Researcher: The target is a bacterial HEPN domain-containing protein, possibly one domain of it: MGVAEAMYEKGKYTYALFVGHLSLEKLLKALVVKTTQKHAPYTHSLPLLADKSGIQIPKKTIKSLARFMEFHFEARYPDEQQNFYKKCTKKFATKKLQEIREAFIWLKERL

The starting design is a 72-residue minibinder: QDTDLIEFFISLFEDNEEVRELFIKALREYVEPFREADDGSFVFKDFPFDDDEEPEFFLSFLEELIRLLEAQ

Folding the sequences together gives this model.
Amino acid sequence: MGVAEAMYEKGKYTYALFVGHLSLEKLLKALVVKTTQKHAPYTHSLPLLADKSGIQIPKKTIKSLARFMEFHFEARYPDEQQNFYKKCTKKFATKKLQEIREAFIWLKERL
Amino acid sequence: QDTDLIEFFISLFEDNEEVRELFIKALREYVEPFREADDGSFVFKDFPFDDDEEPEFFLSFLEELIRLLEAQ
């Protein structure tokens, strides 16, 4: 595997985690709309959207949502992005995607 | 080539058409500006691959995901 292919493989996991964050953001915004009958806040903050969602979300899930914020490209400062890129291995991403799936399924069932 | 990651997201939405459609819309809104601004002077925002010109691979991943989600 060439260097360019190795960098692509690592980069796709950062993309997957970003897409995972986006899926939770949109789901939480849909929950906010359902419970308040108002527009969801214009934010990428999963903890804020969870707070506004109108449902009781377990503390463990709230903590996970806060940790998922580092997966959003625009939420990271430049030096944090370099550090995140280095730690975002297949093993790390696979574990985090499973955590995202668990949160997503729990939230989806309440929509 | 990115089948395992695409299958992960397909499985998230397979039981809920409303959530799937919201996600498809979000993905389309995210990718469309990059296609329309493809004049060679624009850089894909927040791309971790500054040096290797990989934004086409990310766009290809998103477009394939959209296509497969719509086929559900």

Where do they meet?

Modeller: On a mostly helical target surface. Binder helix 1 lays Leu5, Phe8, Phe9 and Leu12 across target Ala16, Val19, Leu97 and Phe104. Helix 2 covers target Leu22 and Ser23, while a long loop and helix 3 meet target Tyr15. All structures here are predicted, and each effect comes from comparing computed interfaces, not from measurement.

Researcher: What does p.Leu22Glu/p.Asp46Gln do?

Modeller: It is predicted to be beneficial and becomes the parent sequence, on which further mutations build. Both positions stay peripheral: 22 moves from grazing target Ala30 to Lys26, and 46 from target Glu74 to Phe73. Binder Phe13, Ala26 and Phe47 gain packing, which may explain the improvement, though neither mutation can be credited alone.

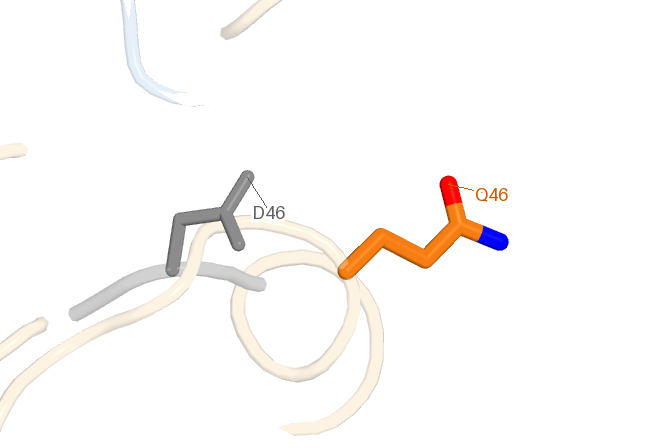
In this view of p.Asp46Gln, the old side chain is gray and the new orange, with no target residue (blue elsewhere) close enough to draw. Each close-up shows one of several predicted models, with close polar atoms joined by dashes; only those that persist from model to model count as bonds in the text.

Researcher: And p.Phe8Glu/p.Phe23Tyr?

Modeller: The prediction is strongly deleterious. Glu8 gives up the ring's packing against target Leu97 and Arg101. Tyr23 hydrogen-bonds to the backbone of target Val19, but the binder shifts and its Leu5 leaves target Lys12, Tyr13 and Ala16. Added polarity probably suits this hydrophobic face poorly.

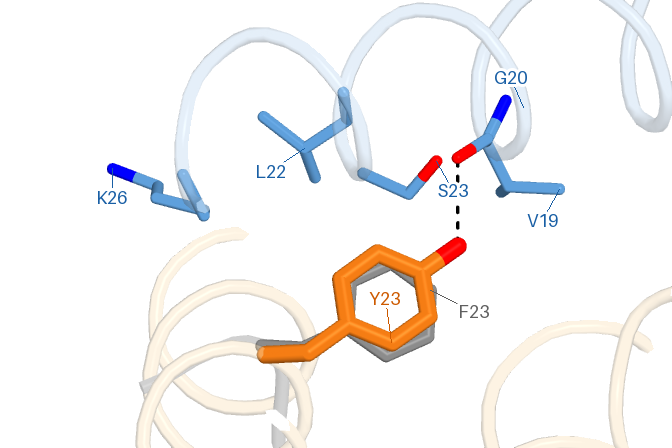
p.Phe23Tyr beside target Val19, Leu22 and Ser23.

Researcher: What about p.Leu27Met/p.Asp50Tyr?

Modeller: That mutant is predicted to be deleterious. Met27 trades target Val19 for Leu22, and Tyr50 settles against target Gln82. Binder Val19, Ala26 and Pro48 lose packing, perhaps outweighing the gains.

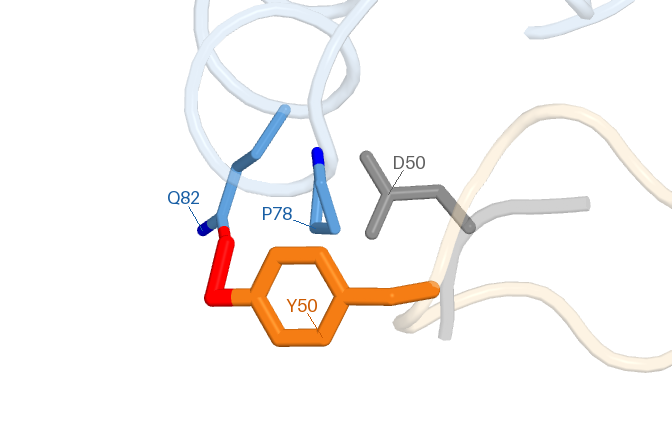
p.Asp50Tyr with target Pro78 and Gln82.

Researcher: How does p.Phe9Val/p.Asp15Met/p.Glu54Lys fare?

Modeller: It is predicted to be strongly deleterious, with no reliable placement of the binder. In the parent sequence, Phe9 covers target Ala16, Val19 and Gly20, Asp15 forms a salt bridge with target Lys108, and Glu54's backbone hydrogen-bonds to target Tyr15. Any of the mutations could be responsible.

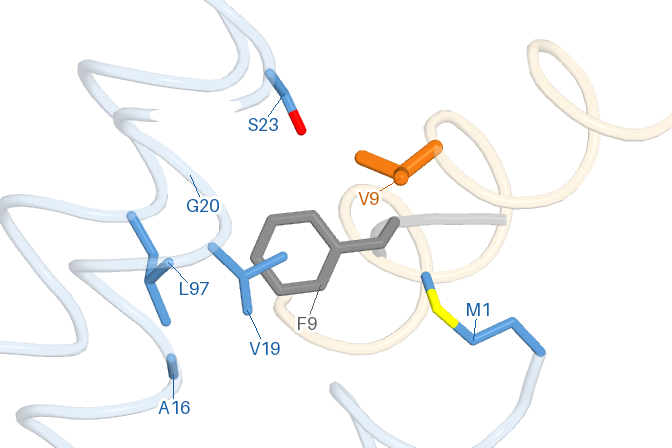
p.Phe9Val near target Ala16, Val19 and Gly20.

Researcher: And p.Glu17Ala/p.Phe47Pro/p.Pro48Gln?

Modeller: Deleterious, by prediction. Position 17 has no stable target contact either way. Pro47 meets target Gln81 but abandons the aromatic packing with target Phe18 and Phe73, while Gln48 loses proline's contacts with target Phe73 and Gln81. The loop seems to fit less well.

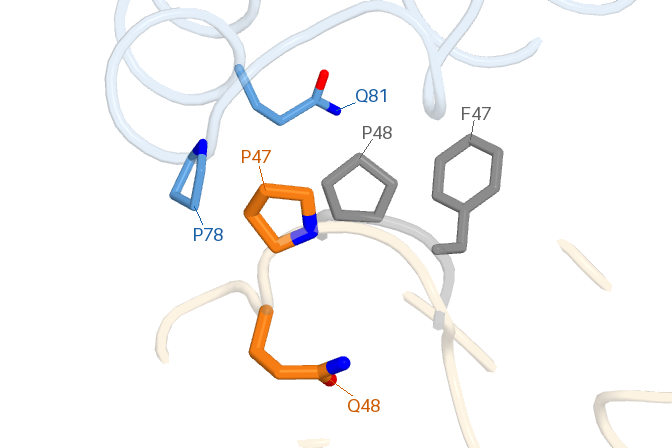
p.Phe47Pro/p.Pro48Gln with target Pro78 and Gln81.

Researcher: What happens with p.Asp52Tyr/p.Glu53Pro/p.Leu62Phe?

Modeller: The combination is predicted to be deleterious. Tyr52 finds target Tyr85, Pro53 skims target Met7, and Phe62 rests more fully on target Val19. However, binder Phe49 and Glu54 lose interactions with target Tyr15, a plausible cost.

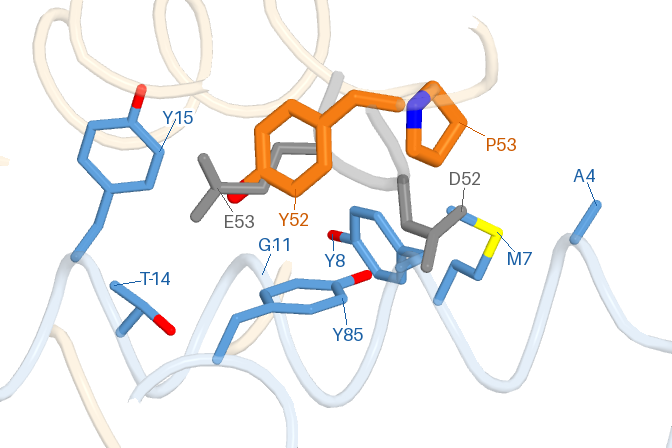
p.Asp52Tyr/p.Glu53Pro near target Met7, Tyr15 and Tyr85.

Researcher: What about p.Phe9Glu?

Modeller: It is predicted to be strongly deleterious, leaving no dependable pose. Target Ala16, Val19 and Gly20 form a nonpolar patch that a phenyl ring can cover. A carboxylate there would probably lose its water without finding a partner.

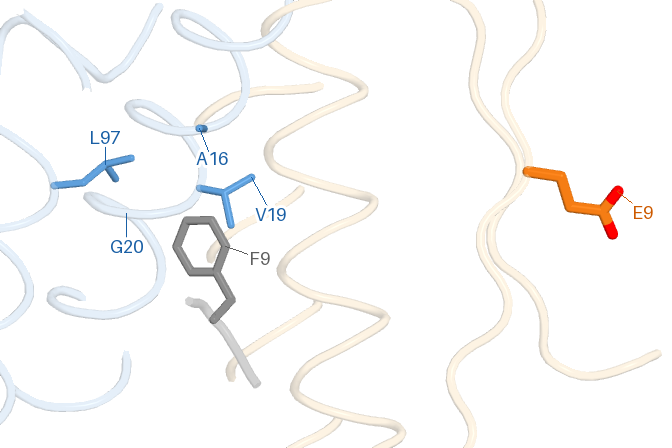
p.Phe9Glu overlaid on the parent pose, by target Ala16, Val19 and Gly20.

Researcher: And p.Ser11Glu/p.Leu62Trp?

Modeller: This pair comes out as strongly deleterious in the prediction. Glu11 turns a hydrogen bond with target Arg101 into a salt bridge, and Trp62 spreads over target Tyr15, Ala16 and Val19. Yet binder Phe47 loses target Phe73, and binder Phe58 loses target Phe18. The bulky indole may displace its neighbours.

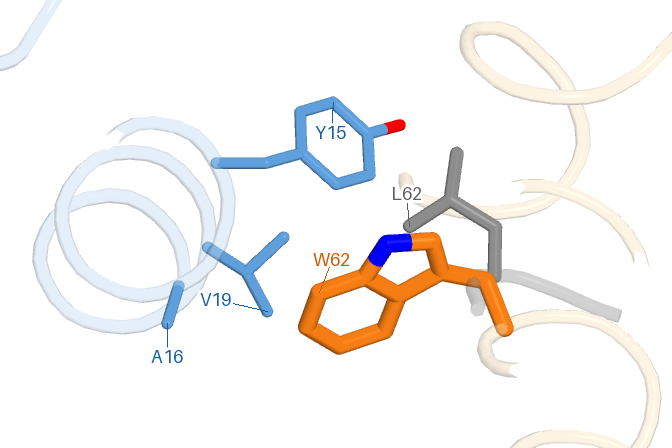
p.Leu62Trp beside target Tyr15, Ala16 and Val19.

Researcher: How about p.Asn16Tyr/p.Glu53Gln?

Modeller: It is predicted to be neutral, so the parent sequence stays. Tyr16 lies against target Lys108 and Leu111 and hydrogen-bonds to that lysine's backbone. Gln53 only brushes the target, and binder Pro48 loses target Gln81. The extra contacts bring no evident net gain.

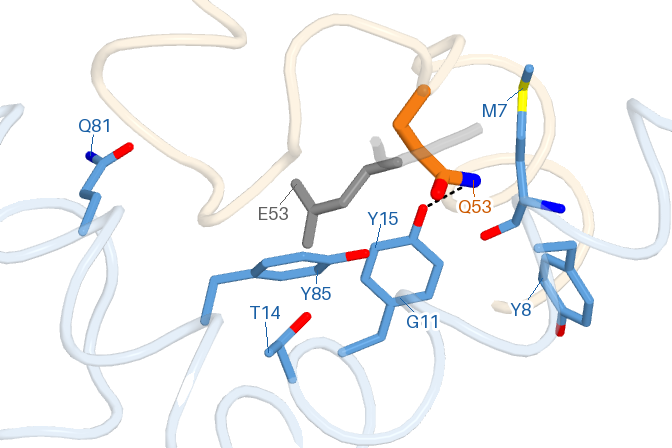
p.Glu53Gln near target Met7, Gly11 and Tyr15.

Researcher: What does p.Asp50Leu/p.Phe58Arg do?

Modeller: The predicted effect is strongly deleterious, and the pose becomes uncertain. Asp50 hardly reaches target Gln82, whereas Phe58 sits against target Tyr15 and Phe18. Putting charge among those rings is the likelier cause, though it is not isolated.

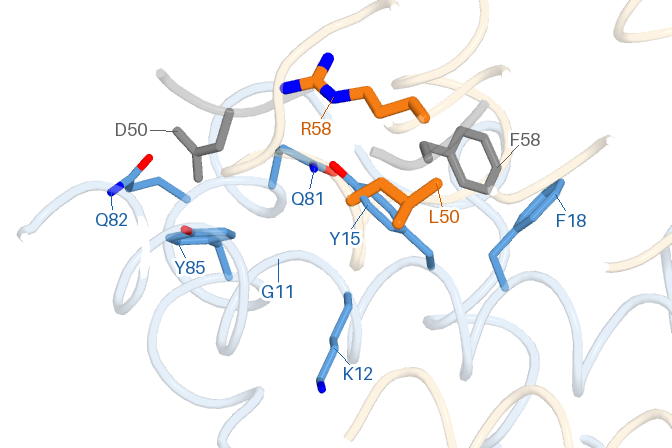
p.Asp50Leu/p.Phe58Arg overlaid on the parent pose, by target Tyr15, Phe18 and Gln82.

Researcher: And p.Leu65Asn?

Modeller: It is predicted to be strongly deleterious, with no convincing docked arrangement. Leu65 only grazes target Val19, so its target contacts do not explain this. It may support the binder's own core, where polar asparagine would fit poorly.

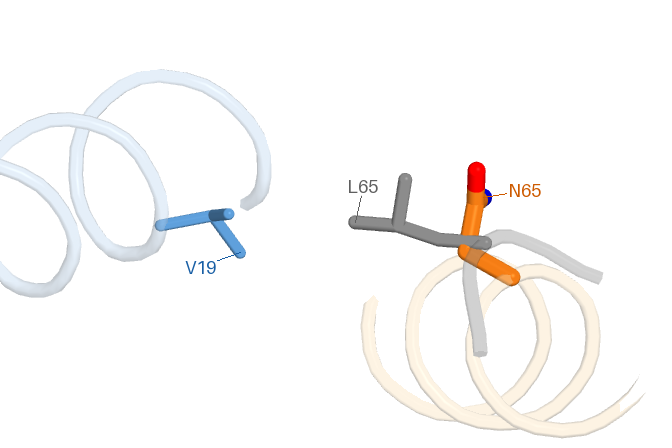
p.Leu65Asn overlaid on the parent pose, by target Val19.

Researcher: What about p.Asp2Glu?

Modeller: This mutation is predicted to be beneficial and joins the parent sequence. The longer side chain loses the salt bridge to target Lys12 and finds no stable replacement. Meanwhile binder Phe57 gains target Ala4, and binder Phe61 gains target Tyr15 and Ala16, suggesting an indirect benefit through helix 3.

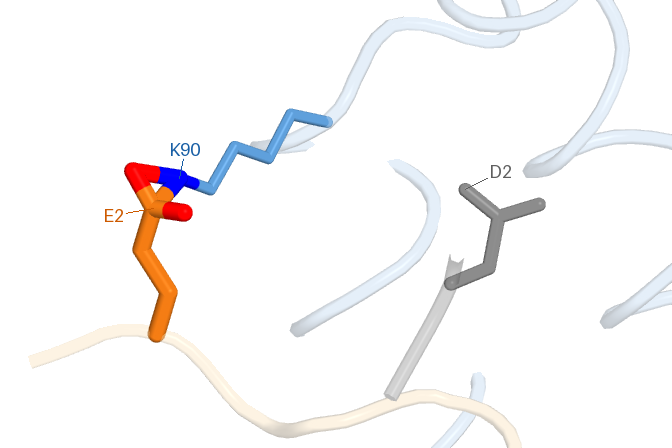
p.Asp2Glu with target Lys90.

Researcher: How does p.Phe47Met/p.Phe57Trp fare?

Modeller: The prediction is deleterious. Met47 engages target Tyr15 and Phe73, while Trp57 exchanges target Ala4 and Met7 for Gly11 and Lys12. Binder Phe61 loses its new packing, possibly crowded by the larger ring.

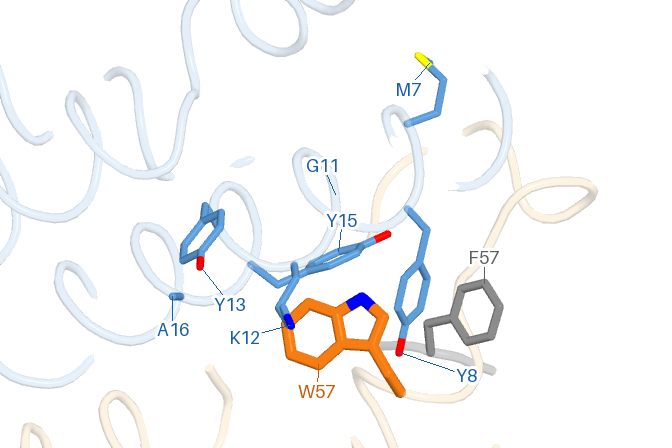
p.Phe57Trp among target Tyr8, Gly11, Lys12 and Tyr15.

Researcher: And p.Glu54Lys/p.Phe57Ile?

Modeller: Together they are predicted to be strongly deleterious. Ile57 keeps target Tyr8 and Tyr15 but misses Ala4 and Met7, as tryptophan does, hinting that phenylalanine fits best. Lys54 remains marginal to the interface, although its charge reversal could contribute.

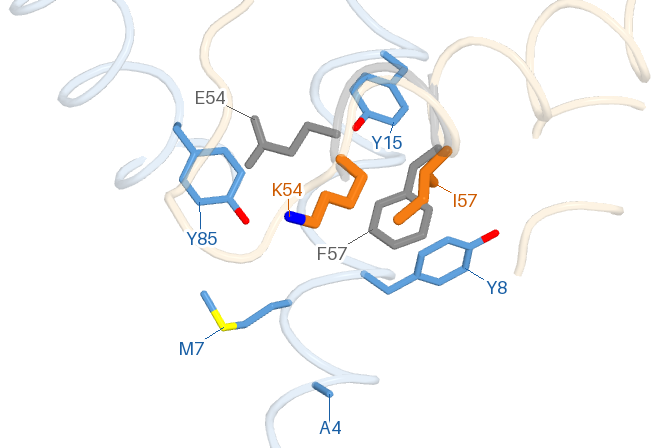
p.Glu54Lys/p.Phe57Ile near target Ala4, Met7, Tyr8 and Tyr15.

Researcher: What happens with p.Asn16Phe/p.Asp51Phe?

Modeller: A strongly deleterious effect is predicted. Both rings replace glancing contacts with packing, Phe16 against target Lys108 and Leu111, and Phe51 against target Tyr15. But the pose moves, separating binder Leu5, Tyr30 and Phe57 from target Tyr13, Phe73 and Ala4, respectively. The new contacts may compete with established ones.

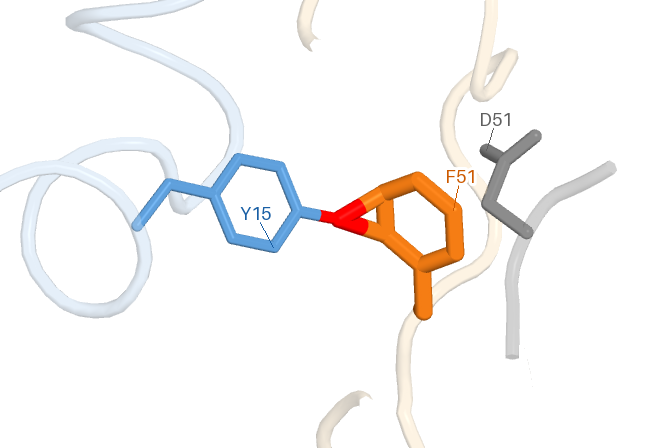
p.Asp51Phe beside target Tyr15.

Researcher: What about p.Phe47Met alone?

Modeller: It is predicted to be deleterious. Where phenylalanine just skims target Phe73, methionine packs against it and target Tyr15. Binder Phe57, however, loses target Ala4 and Met7, so the loop may gain at the expense of helix 3.

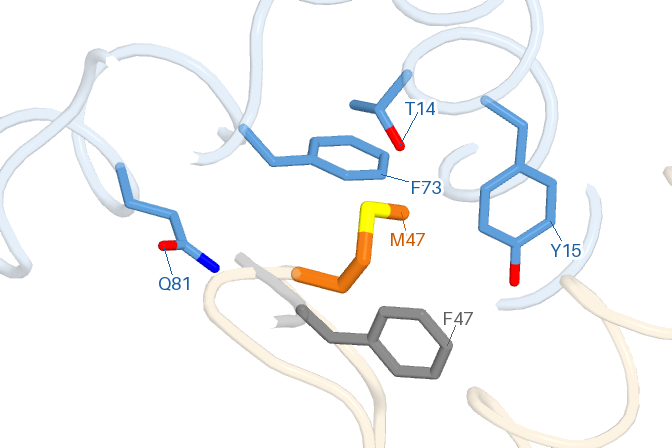
p.Phe47Met with target Tyr15 and Phe73.

Researcher: And p.Leu12Tyr/p.Phe49Leu?

Modeller: This mutant is predicted to be strongly deleterious and cannot be placed reliably. Leu12 nestles against target Arg101 and Phe104, where tyrosine may be too large. Phe49 only brushes target Tyr15, but its replacement could also matter.

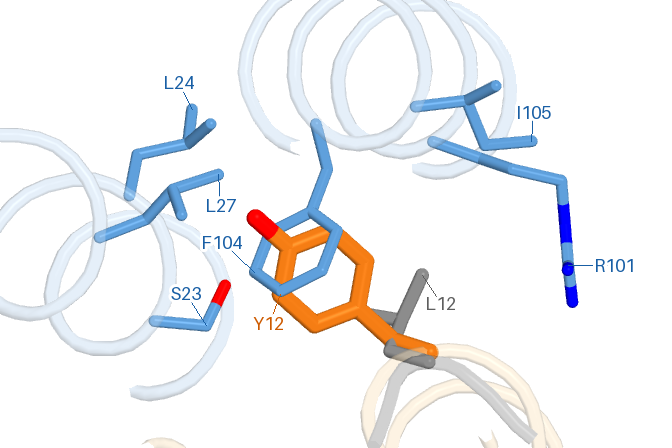
p.Leu12Tyr overlaid on the parent pose, by target Arg101, Phe104 and Ile105.

Researcher: How about p.Val19Leu/p.Phe47Met/p.Asp50Lys?

Modeller: It is predicted to be beneficial and becomes the parent sequence. The longer Leu19 keeps target Leu27 and adds Lys26. Lys50 lies against target Tyr85, where aspartate has no stable contact, and binder Phe44 and Gln46 gain contacts with target Phe73 and Arg76. Met47 touches the target only lightly. Since it is deleterious alone, the benefit probably depends on one or both companion mutations.

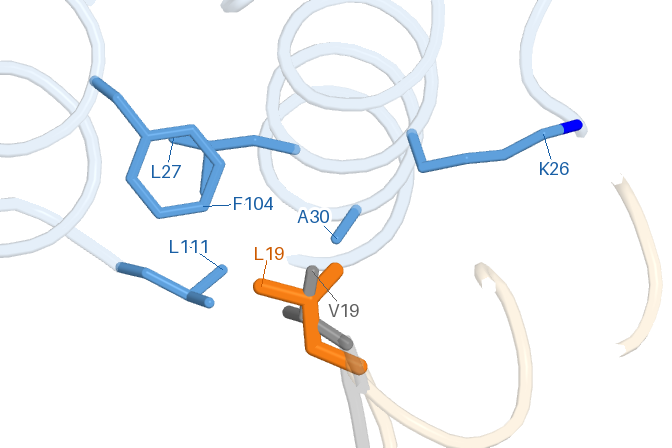
p.Val19Leu beside target Lys26 and Leu27.

Researcher: Which design is best overall?

Modeller: The one carrying p.Asp2Glu/p.Val19Leu/p.Leu22Glu/p.Asp46Gln/p.Phe47Met/p.Asp50Lys, a set predicted to be strongly beneficial relative to the start, with a confidently modelled interface: QETDLIEFFISLFEDNEELREEFIKALREYVEPFREADDGSFVFKQMPFKDDEEPEFFLSFLEELIRLLEAQ

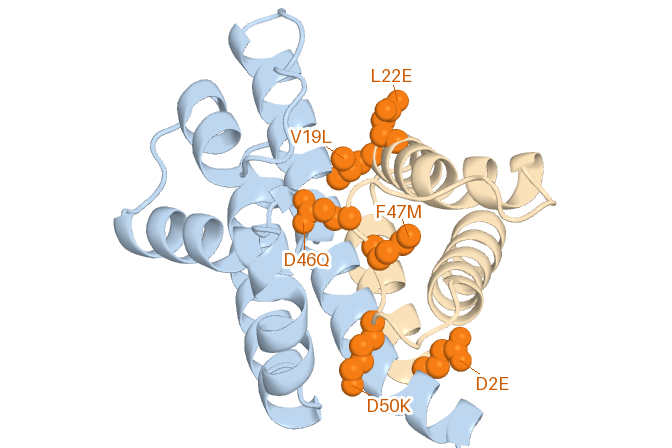
The final complex, with the target pale blue, the binder pale orange and mutated side chains as orange spheres.

Researcher: What does this target want from a binder?

Modeller: The predictions favor a broad hydrophobic face. On helix 1, that means Phe9 over target Ala16, Val19 and Gly20, flanked by binder Leu5, Phe8 and Leu12. Helix 2 contributes Leu19, Phe23 and Tyr30. On helix 3, Phe57, Phe58 and Phe61 surround target Tyr15, with a nonpolar binder Leu65 nearby. Polar side chains suit the rim: in the final model, binder Glu2 hydrogen-bonds to target Tyr8, binder Gln46 to the backbone of target Glu74 and Arg76, and binder Lys50 rests on target Tyr85.

They disfavor charge at binder position 9 and a polar residue at 65. With less certainty, because the mutations come in combinations, they also disfavor charge at 8 or 58, bulkier residues at 12 or 62, and replacing Phe57. Mutants adding aromatic rings to the loops bring no predicted gain, so new contacts should be weighed against the packing they displace.